Target, an immunoglobulin V-set domain-containing protein from common carp (Cyprinus carpio carpio): MEGESVTLNTDVTEIHKHDDILWKYGAEKSLIAKINQETGNSSTYDVPDGRFRDRLKLDDQTGSLTITNITTQHAGLYEVKIAAAKLSSKTFILSVFQRGQCLE

Starting antibody Fv: VH: DVQLQESGPGLVKPSQSLSLTCSVTGYSVTSGDRLSWIRQFPGNKLEWMGYINSGGNTNFNPSLKSRFSITRDTSKNQFFLKLNSVTTEDTATYYCTRDDSEIDVEEFWGQGTSVTVSS VL: DIQLTQTTSSLSASLGDRVTISCRASQDVAGLLNWYQQKPDGTVKLLIYYARYLHSGVPSRFTASGSGRDYSLAISNLEQEDIATYFCQQDFEPPLTFGGGTKLEIK

In silico complex, binder last:
Amino acid sequence: MEGESVTLNTDVTEIHKHDDILWKYGAEKSLIAKINQETGNSSTYDVPDGRFRDRLKLDDQTGSLTITNITTQHAGLYEVKIAAAKLSSKTFILSVFQRGQCLE
Amino acid sequence: DVQLQESGPGLVKPSQSLSLTCSVTGYSVTSGDRLSWIRQFPGNKLEWMGYINSGGNTNFNPSLKSRFSITRDTSKNQFFLKLNSVTTEDTATYYCTRDDSEIDVEEFWGQGTSVTVSS
Amino acid sequence: DIQLTQTTSSLSASLGDRVTISCRASQDVAGLLNWYQQKPDGTVKLLIYYARYLHSGVPSRFTASGSGRDYSLAISNLEQEDIATYFCQQDFEPPLTFGGGTKLEIK
């Protein structure tokens, strides 16, 4: 679905106090987004080639990640880690095609 | 119970290649985690050398340039370090490590093996 | 490369004391900073990951905090087993780097 926005859902309705949310991308597991629960701040980060610049939005309540204006460069493995009393994670494989095929 | 054990020669002459083996138990070297080499110089400085992941992709410290490689042997559940053209500055204790797949942090460390490079 | 500076290379303290070890990164590491304990025999154990989370099996008298470039590890109610060298380590971007270490002695 090239050129569209995609949201990777954590399936969390509300982030609890002291939960950090970390989004990692690719085989190198690069950090691309984080919510710091102590400060309430969310931050997004780029990778060296700049493919995520100005394209990431993070939902402060759920920790879900939205990627806007996706291209084939944004395909790959995404992982969210929710660091609370017990660490949990969820993995996404994003496939991008020039004509909108469903994410598998 | 994940365990890592380094083995190899304790003494290597300058200009030769250093080869070390990490033997892994309680965990498959083909699992989805990073397997790394880290060394500690005299004076306690730690240097990350690089990793190999489950897909066989590697990432090496640029300070080692093309001298360094990591390979694995899935049939023996081992992974290996090779460092070419060693000098006395490569004298160190070498650790093999594995990250924890849930936290992506180097959780499991071998006991370390001391390597001296001298003529 | 991201440099991590532990300005205190050694500490001496008494049993039961509280000590704090500092680590400053040369740039923002976004809380991807871990703390390791190296015992005198060379054994290395993970204490804290992601700047503040206690690794399984680590006593609750270990705590940590920090953000951006500035991080700290605190050890309360010091025990004899805490004699070790403590390293910070960043995992924000390769190459992964370590602080120079802080050696803790009890006297």

The site spans a strand surface bearing Asp20, Leu22, Lys24, Leu31, Lys34, Tyr45, Lys81, Ala83 and Leu87, together with loop residues such as His18, Glu28 and Lys29. Antibody residues are marked VH or VL and numbered sequentially along each chain; unmarked residues belong to the target. All structures, and all gains, losses and ties in binding, are computed rather than measured. Each mutant is built on and compared with the reference, the best design up to that point.

Versus the starting Fv, the VH S101Q/E102L plus VL Y50W mutant is predicted to be the stronger binder. Both VH positions keep their backbone hydrogen bonds to Lys81, and VH Leu102 adds a nonpolar contact with Leu87. VL Tyr50 lies against Leu22 and hydrogen-bonds to Lys24; tryptophan gives up that bond but covers Leu22, Lys81, Ala83 and Leu87. Wider burial of this largely hydrophobic patch plausibly outweighs the lost bond, though no mutation is isolated. This mutant becomes the reference.

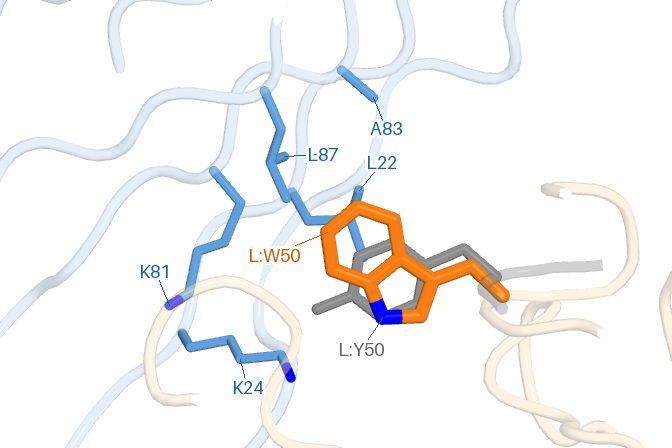
VL Y50W beside Leu22, Lys24, Lys81, Ala83 and Leu87, with the old side chain gray, the new one orange and target residues blue. Each close-up shows one of several predicted models, with close polar atoms joined by dashes; a bond that most other predictions lack is treated as absent in the text.

Once VH D104A and VL G31N are in the sequence, predicted affinity is far lower, and no reliable complex emerges. VH Asp104, in CDR-H3, forms salt bridges with Lys24, Lys29 and Lys81, which alanine cannot replace. This loss is the likely cause, although VL Gly31, which only grazes Lys34, changes too.

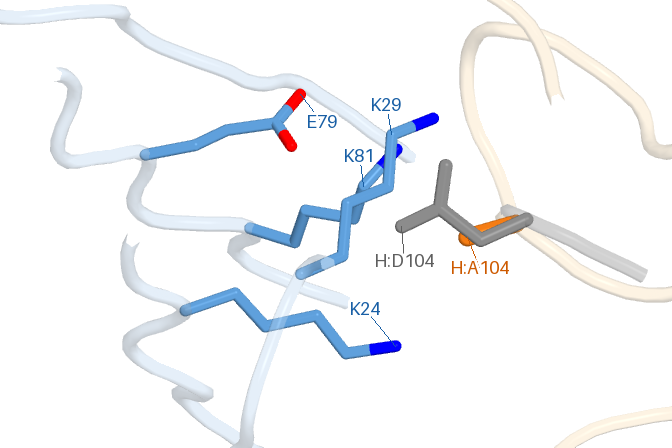
VH D104A with Lys24, Lys29, Glu79 and Lys81.

If VL Y53H is made, modelled binding stays about level. Histidine preserves the hydrogen bond to Asp20 but loses the tyrosine's packing against Asp20 and Ala83, while VL Arg52 gains contact with His18. These changes may offset each other, and the reference stands.

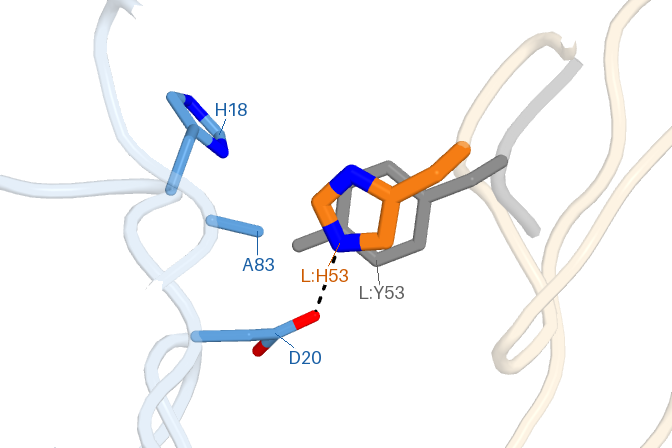
VL Y53H with His18, Asp20 and Ala83.

Against the reference, the VL F92W mutant is predicted to bind more weakly. Either ring rests on Leu31 and Tyr45, and VL Arg52 even gains contact with Gln37, so the contacts do not explain the decline. The larger indole may simply fit less well.

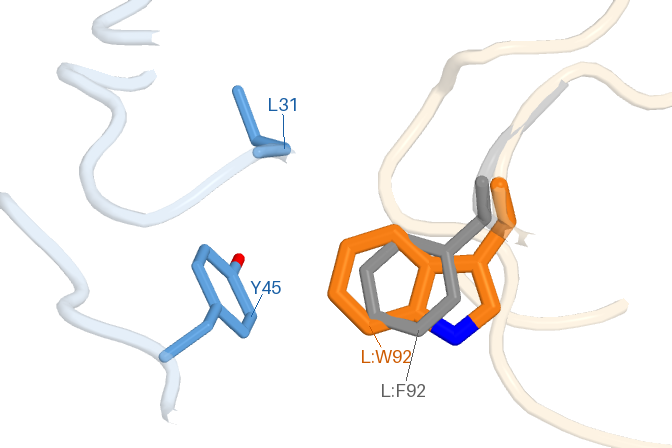
VL F92W with Leu31 and Tyr45.

With VH Q101I and VL D28L/Y49K in place, computed affinity falls steeply and the binding mode is unresolved. In the reference, VH Gln101 bonds to Lys81 through its backbone, VL Asp28 has no lasting contact, and framework residue VL Tyr49 brushes Leu87. Removing an acid and adding a lysine may be unfavorable against a lysine-rich surface, but the effects cannot be separated.

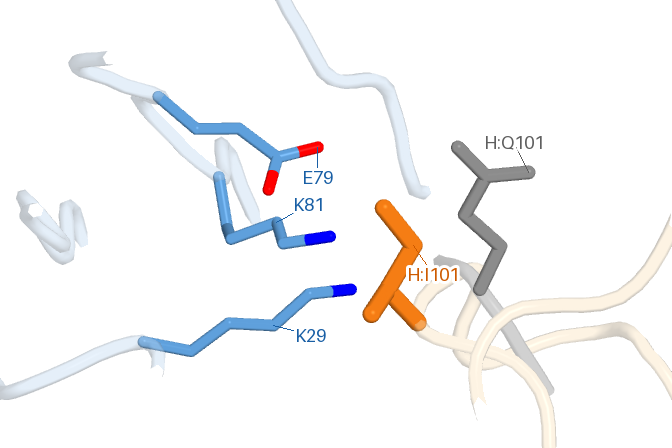
VH Q101I, laid onto the earlier design's pose, with Lys29, Glu79 and Lys81.

Making VH L102Y and VL R52Q lowers predicted binding. VH Tyr102 retains the leucine's contacts with Lys81 and Leu87. VL Gln52, however, trades the arginine's salt bridge with Asp20 for a hydrogen bond to Gln37, and the lost charge pair is the more evident explanation.

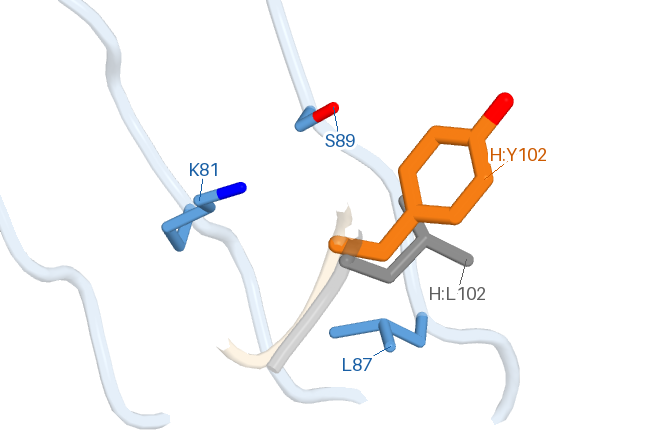
VH L102Y with Lys81, Leu87 and Ser89.

Relative to the reference, the VH N59R mutant is expected to bind about equally well. The CDR-H2 asparagine hardly reaches Glu28, whereas arginine forms a salt bridge with it. Pairing with a loop residue may barely repay the cost of desolvating and ordering the side chains, and the mutation is not kept.

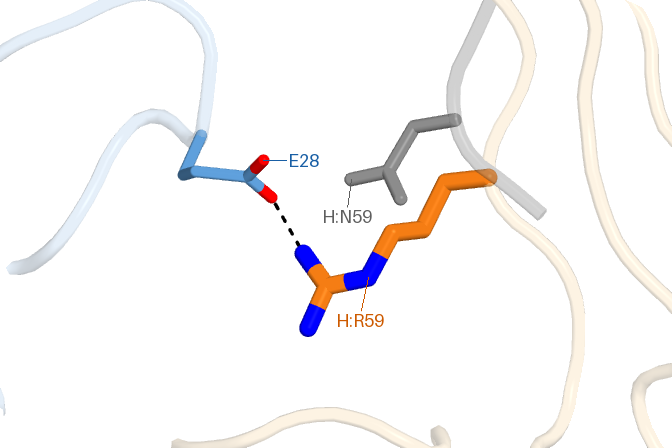
VH N59R with Glu28.

Once VH D104S and VL L32I are introduced, predicted affinity is much lower, with no dependable placement of the Fv. Serine is polar but cannot balance the charge of Lys24, Lys29 and Lys81. Branching closer to the backbone could also disturb the contact that VL Leu32 makes with Leu31.

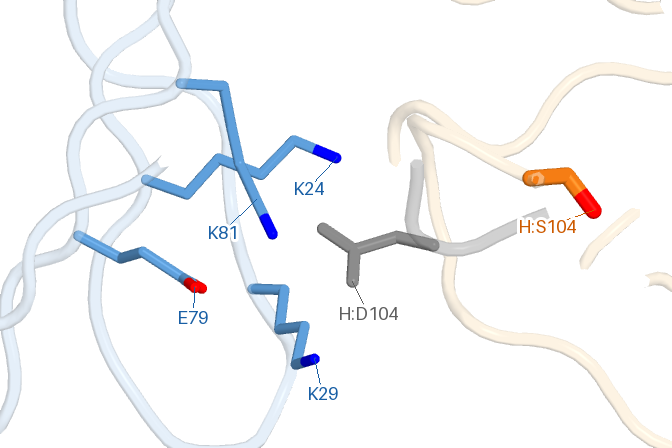
VH D104S, laid onto the earlier design's pose, with Lys24, Lys29, Glu79 and Lys81.

If VL Y53W/P94Y is made, modelled binding goes up. VL Trp53 still hydrogen-bonds to Asp20 and lies against Asp20 and Ala83, and it now extends to Asp19. VL Tyr94, like the proline, only skims Glu28. The contacts point to the broader ring at VL position 53, without proving it responsible, and both mutations enter the reference.

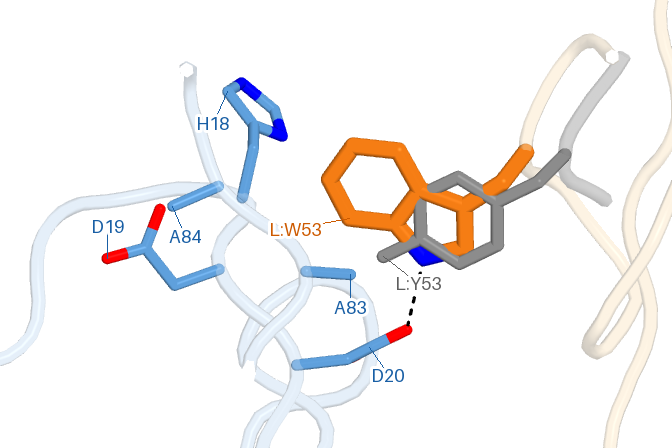
VL Y53W with His18, Asp19, Asp20, Ala83 and Ala84.

Compared with this reference, the VL G31P/R52K mutant is predicted to be the weaker binder. VL Lys52 keeps the arginine's bonds to the His18 backbone and Asp20 but lacks its salt bridge with Glu38. VL Pro31 gains contact with Leu22, yet packing is lost between VL Ala30 and Tyr45 and between VL Trp53 and Asp20. Proline may distort CDR-L1, and lysine may bridge neighboring acids less well than arginine.

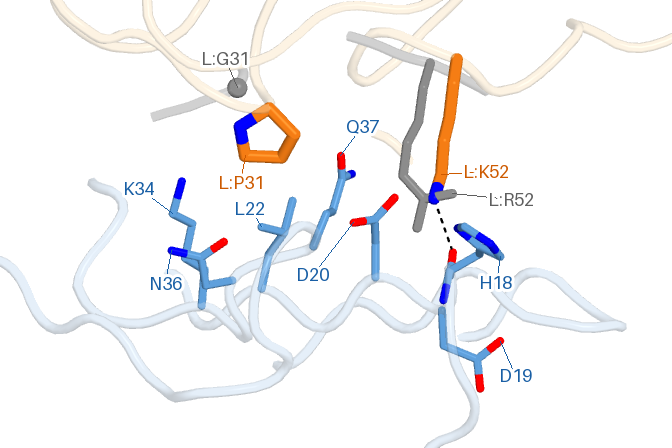
VL R52K and G31P with His18, Asp19, Asp20, Leu22, Lys34, Asn36 and Gln37.

With VH D104Q and VL Y49I/R52T in the sequence, computed affinity is far lower and no credible complex forms. The mutations remove the acid facing the target lysines, the arginine paired with Asp20 and Glu38, and a ring near Leu87. Losing charge pairs in both chains probably dominates.

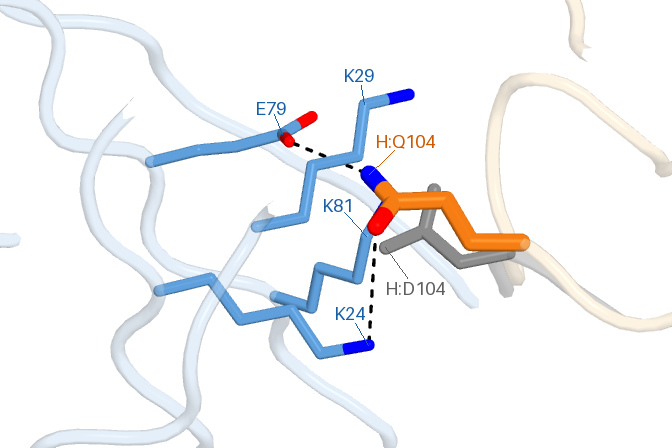
VH D104Q with Lys24, Lys29, Glu79 and Lys81.

Making VH Q101P leaves predicted binding essentially unchanged. The backbone hydrogen bond to Lys81 persists, as it does with serine and glutamine, suggesting that this position works mainly through its main chain. The reference keeps glutamine.

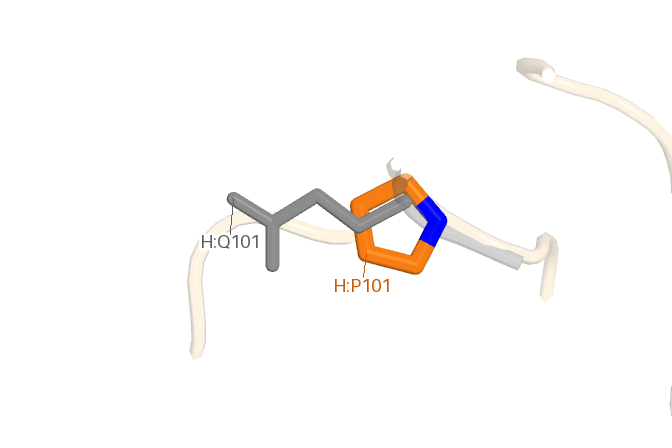
VH Q101P, with no target residue close enough to be drawn.

Versus the reference, the VH R34Y/D104I plus VL A30V mutant is expected to bind much more weakly, and its orientation is uncertain. Removing VH Arg34 should ease repulsion from Lys29, but isoleucine puts a hydrocarbon where the lysines had an acidic partner. Valine may also crowd VL position 30, where alanine touches Tyr45 and bonds to Lys34 through its backbone.

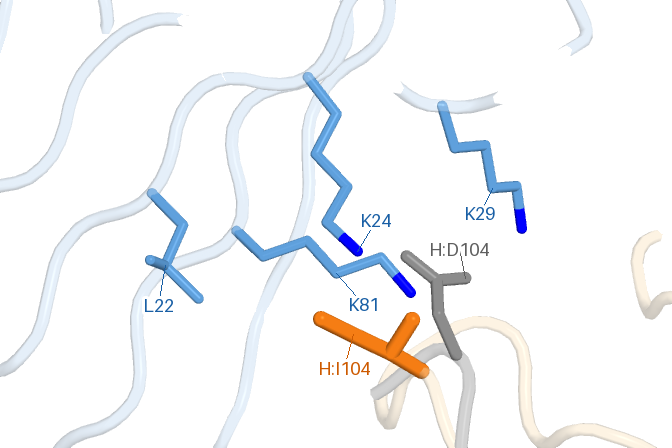
VH D104I with Leu22, Lys24, Lys29 and Lys81.

Once VH N59H/Q101R and VL W53K are present, predicted affinity drops sharply, leaving no trustworthy structure. VH position 59 has little contact to lose at Glu28, but VH Arg101 brings positive charge near Lys81, and lysine removes the ring covering Asp19, Asp20 and Ala83. Either could contribute, and neither is isolated.

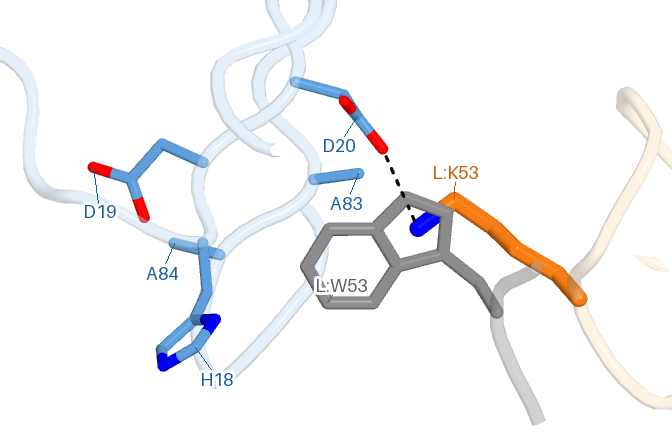
VL W53K with His18, Asp19, Asp20, Ala83 and Ala84.

If VL W53R is made, modelled binding rises. Arginine still lies along Asp20 and Ala83, but turns the hydrogen bond with Asp20 into a salt bridge and adds bonds to the backbones of His18 and Ala83. VL Trp50 gains contact with Asp20, while the Asp19 contact and the backbone bond from VH Leu102 to Lys81 disappear. The guanidinium group seems well suited here, being flat like a ring, positively charged and a versatile hydrogen-bond donor. This mutant becomes the reference.

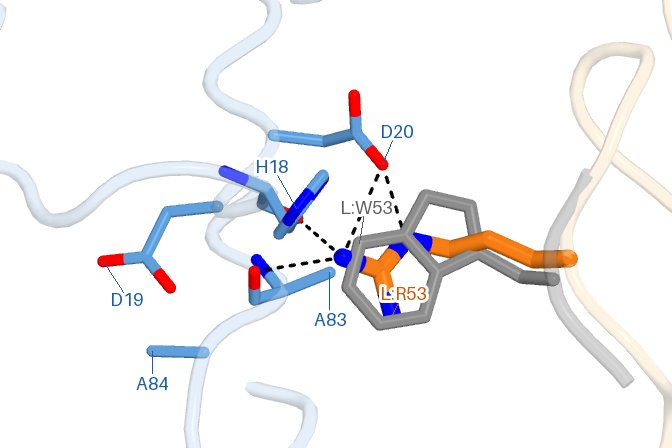
VL W53R with His18, Asp19, Asp20, Ala83 and Ala84.

Against the reference, the VH E107V plus VL W50Y/E93K mutant is predicted to be far weaker, with no well-defined complex. Tyrosine is smaller than the indole spanning Asp20, Leu22, Lys81 and Leu87, but the starting Fv docks with it, so it is unlikely to be the whole cause. Neither glutamate makes a stable target contact, though replacing them makes the Fv more positive, which the target lysines may oppose.

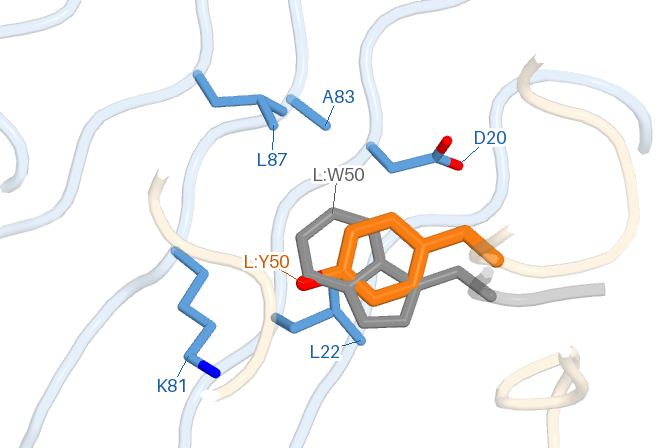
VL W50Y with Asp20, Leu22, Lys81, Ala83 and Leu87.

With VH Y51F and VL R53Y in place, computed affinity is lower. VL Tyr53 hydrogen-bonds to Asp20 but forfeits the salt bridge and the backbone bonds to His18 and Ala83. VH Phe51 lacks the hydroxyl that binds the Ala27 backbone and leans on Glu28 instead. Hydrogen bonds appear from VH Asn59 and VL Tyr94 to Glu28 and from VH Leu102 to Lys81, while packing is lost between VH Ile103 and Leu87 and between VL Trp50 and Asp20. The decline is consistent with a preference for arginine at VL position 53, although VH Y51F may contribute.

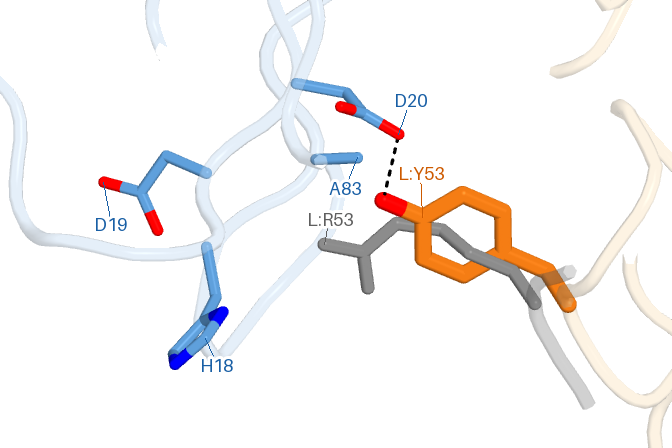
VL R53Y with His18, Asp19, Asp20 and Ala83.

Making VH L35W and VL L96H has little predicted effect on binding. Neither position engages the target consistently before or after mutation, which probably explains the tie, and the reference is retained.

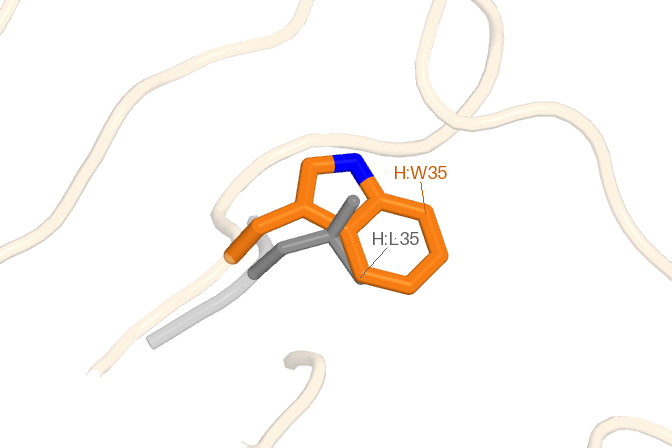
VH L35W, with no target residue close enough to be drawn.

The best design overall carries VH S101Q/E102L and VL Y50W/Y53R/P94Y. It is predicted to bind far more strongly than the starting Fv, through a confidently modelled interface.

Its sequence: VH: DVQLQESGPGLVKPSQSLSLTCSVTGYSVTSGDRLSWIRQFPGNKLEWMGYINSGGNTNFNPSLKSRFSITRDTSKNQFFLKLNSVTTEDTATYYCTRDDQLIDVEEFWGQGTSVTVSS VL: DIQLTQTTSSLSASLGDRVTISCRASQDVAGLLNWYQQKPDGTVKLLIYWARRLHSGVPSRFTASGSGRDYSLAISNLEQEDIATYFCQQDFEYPLTFGGGTKLEIK

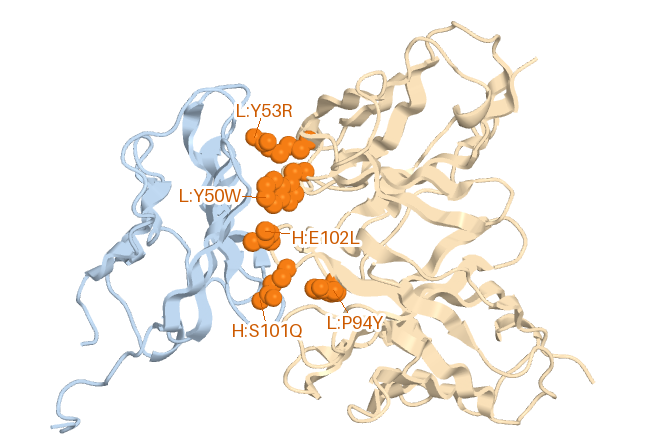
The final complex, with the target pale blue, the binder pale orange and side chains that differ from the start as orange spheres.

The predictions favor a binder that meets each charged patch with the opposite charge and covers the nonpolar surface between them. Lys24, Lys29 and Lys81 call for aspartate at VH position 104: every mutant lacking it loses a reliable complex, although each carries other mutations too. Asp20 and the nearby backbone favor arginine at VL positions 52 and 53. Leu22 and Leu87 suit the large hydrophobic side chains of VL Trp50, VH Leu102 and VH Ile103, while Leu31 and Tyr45 are served by VL Ala30, Leu32 and Phe92. VH position 101 mainly needs to keep its backbone bond to Lys81.

The predictions argue against neutralizing VH Asp104, replacing either CDR-L2 arginine or enlarging VL Phe92 to tryptophan and, less certainly, against adding positive charge away from the Asp20 patch. A new salt bridge to Glu28, or changes at VH position 35 and VL position 96, offer no clear predicted gain.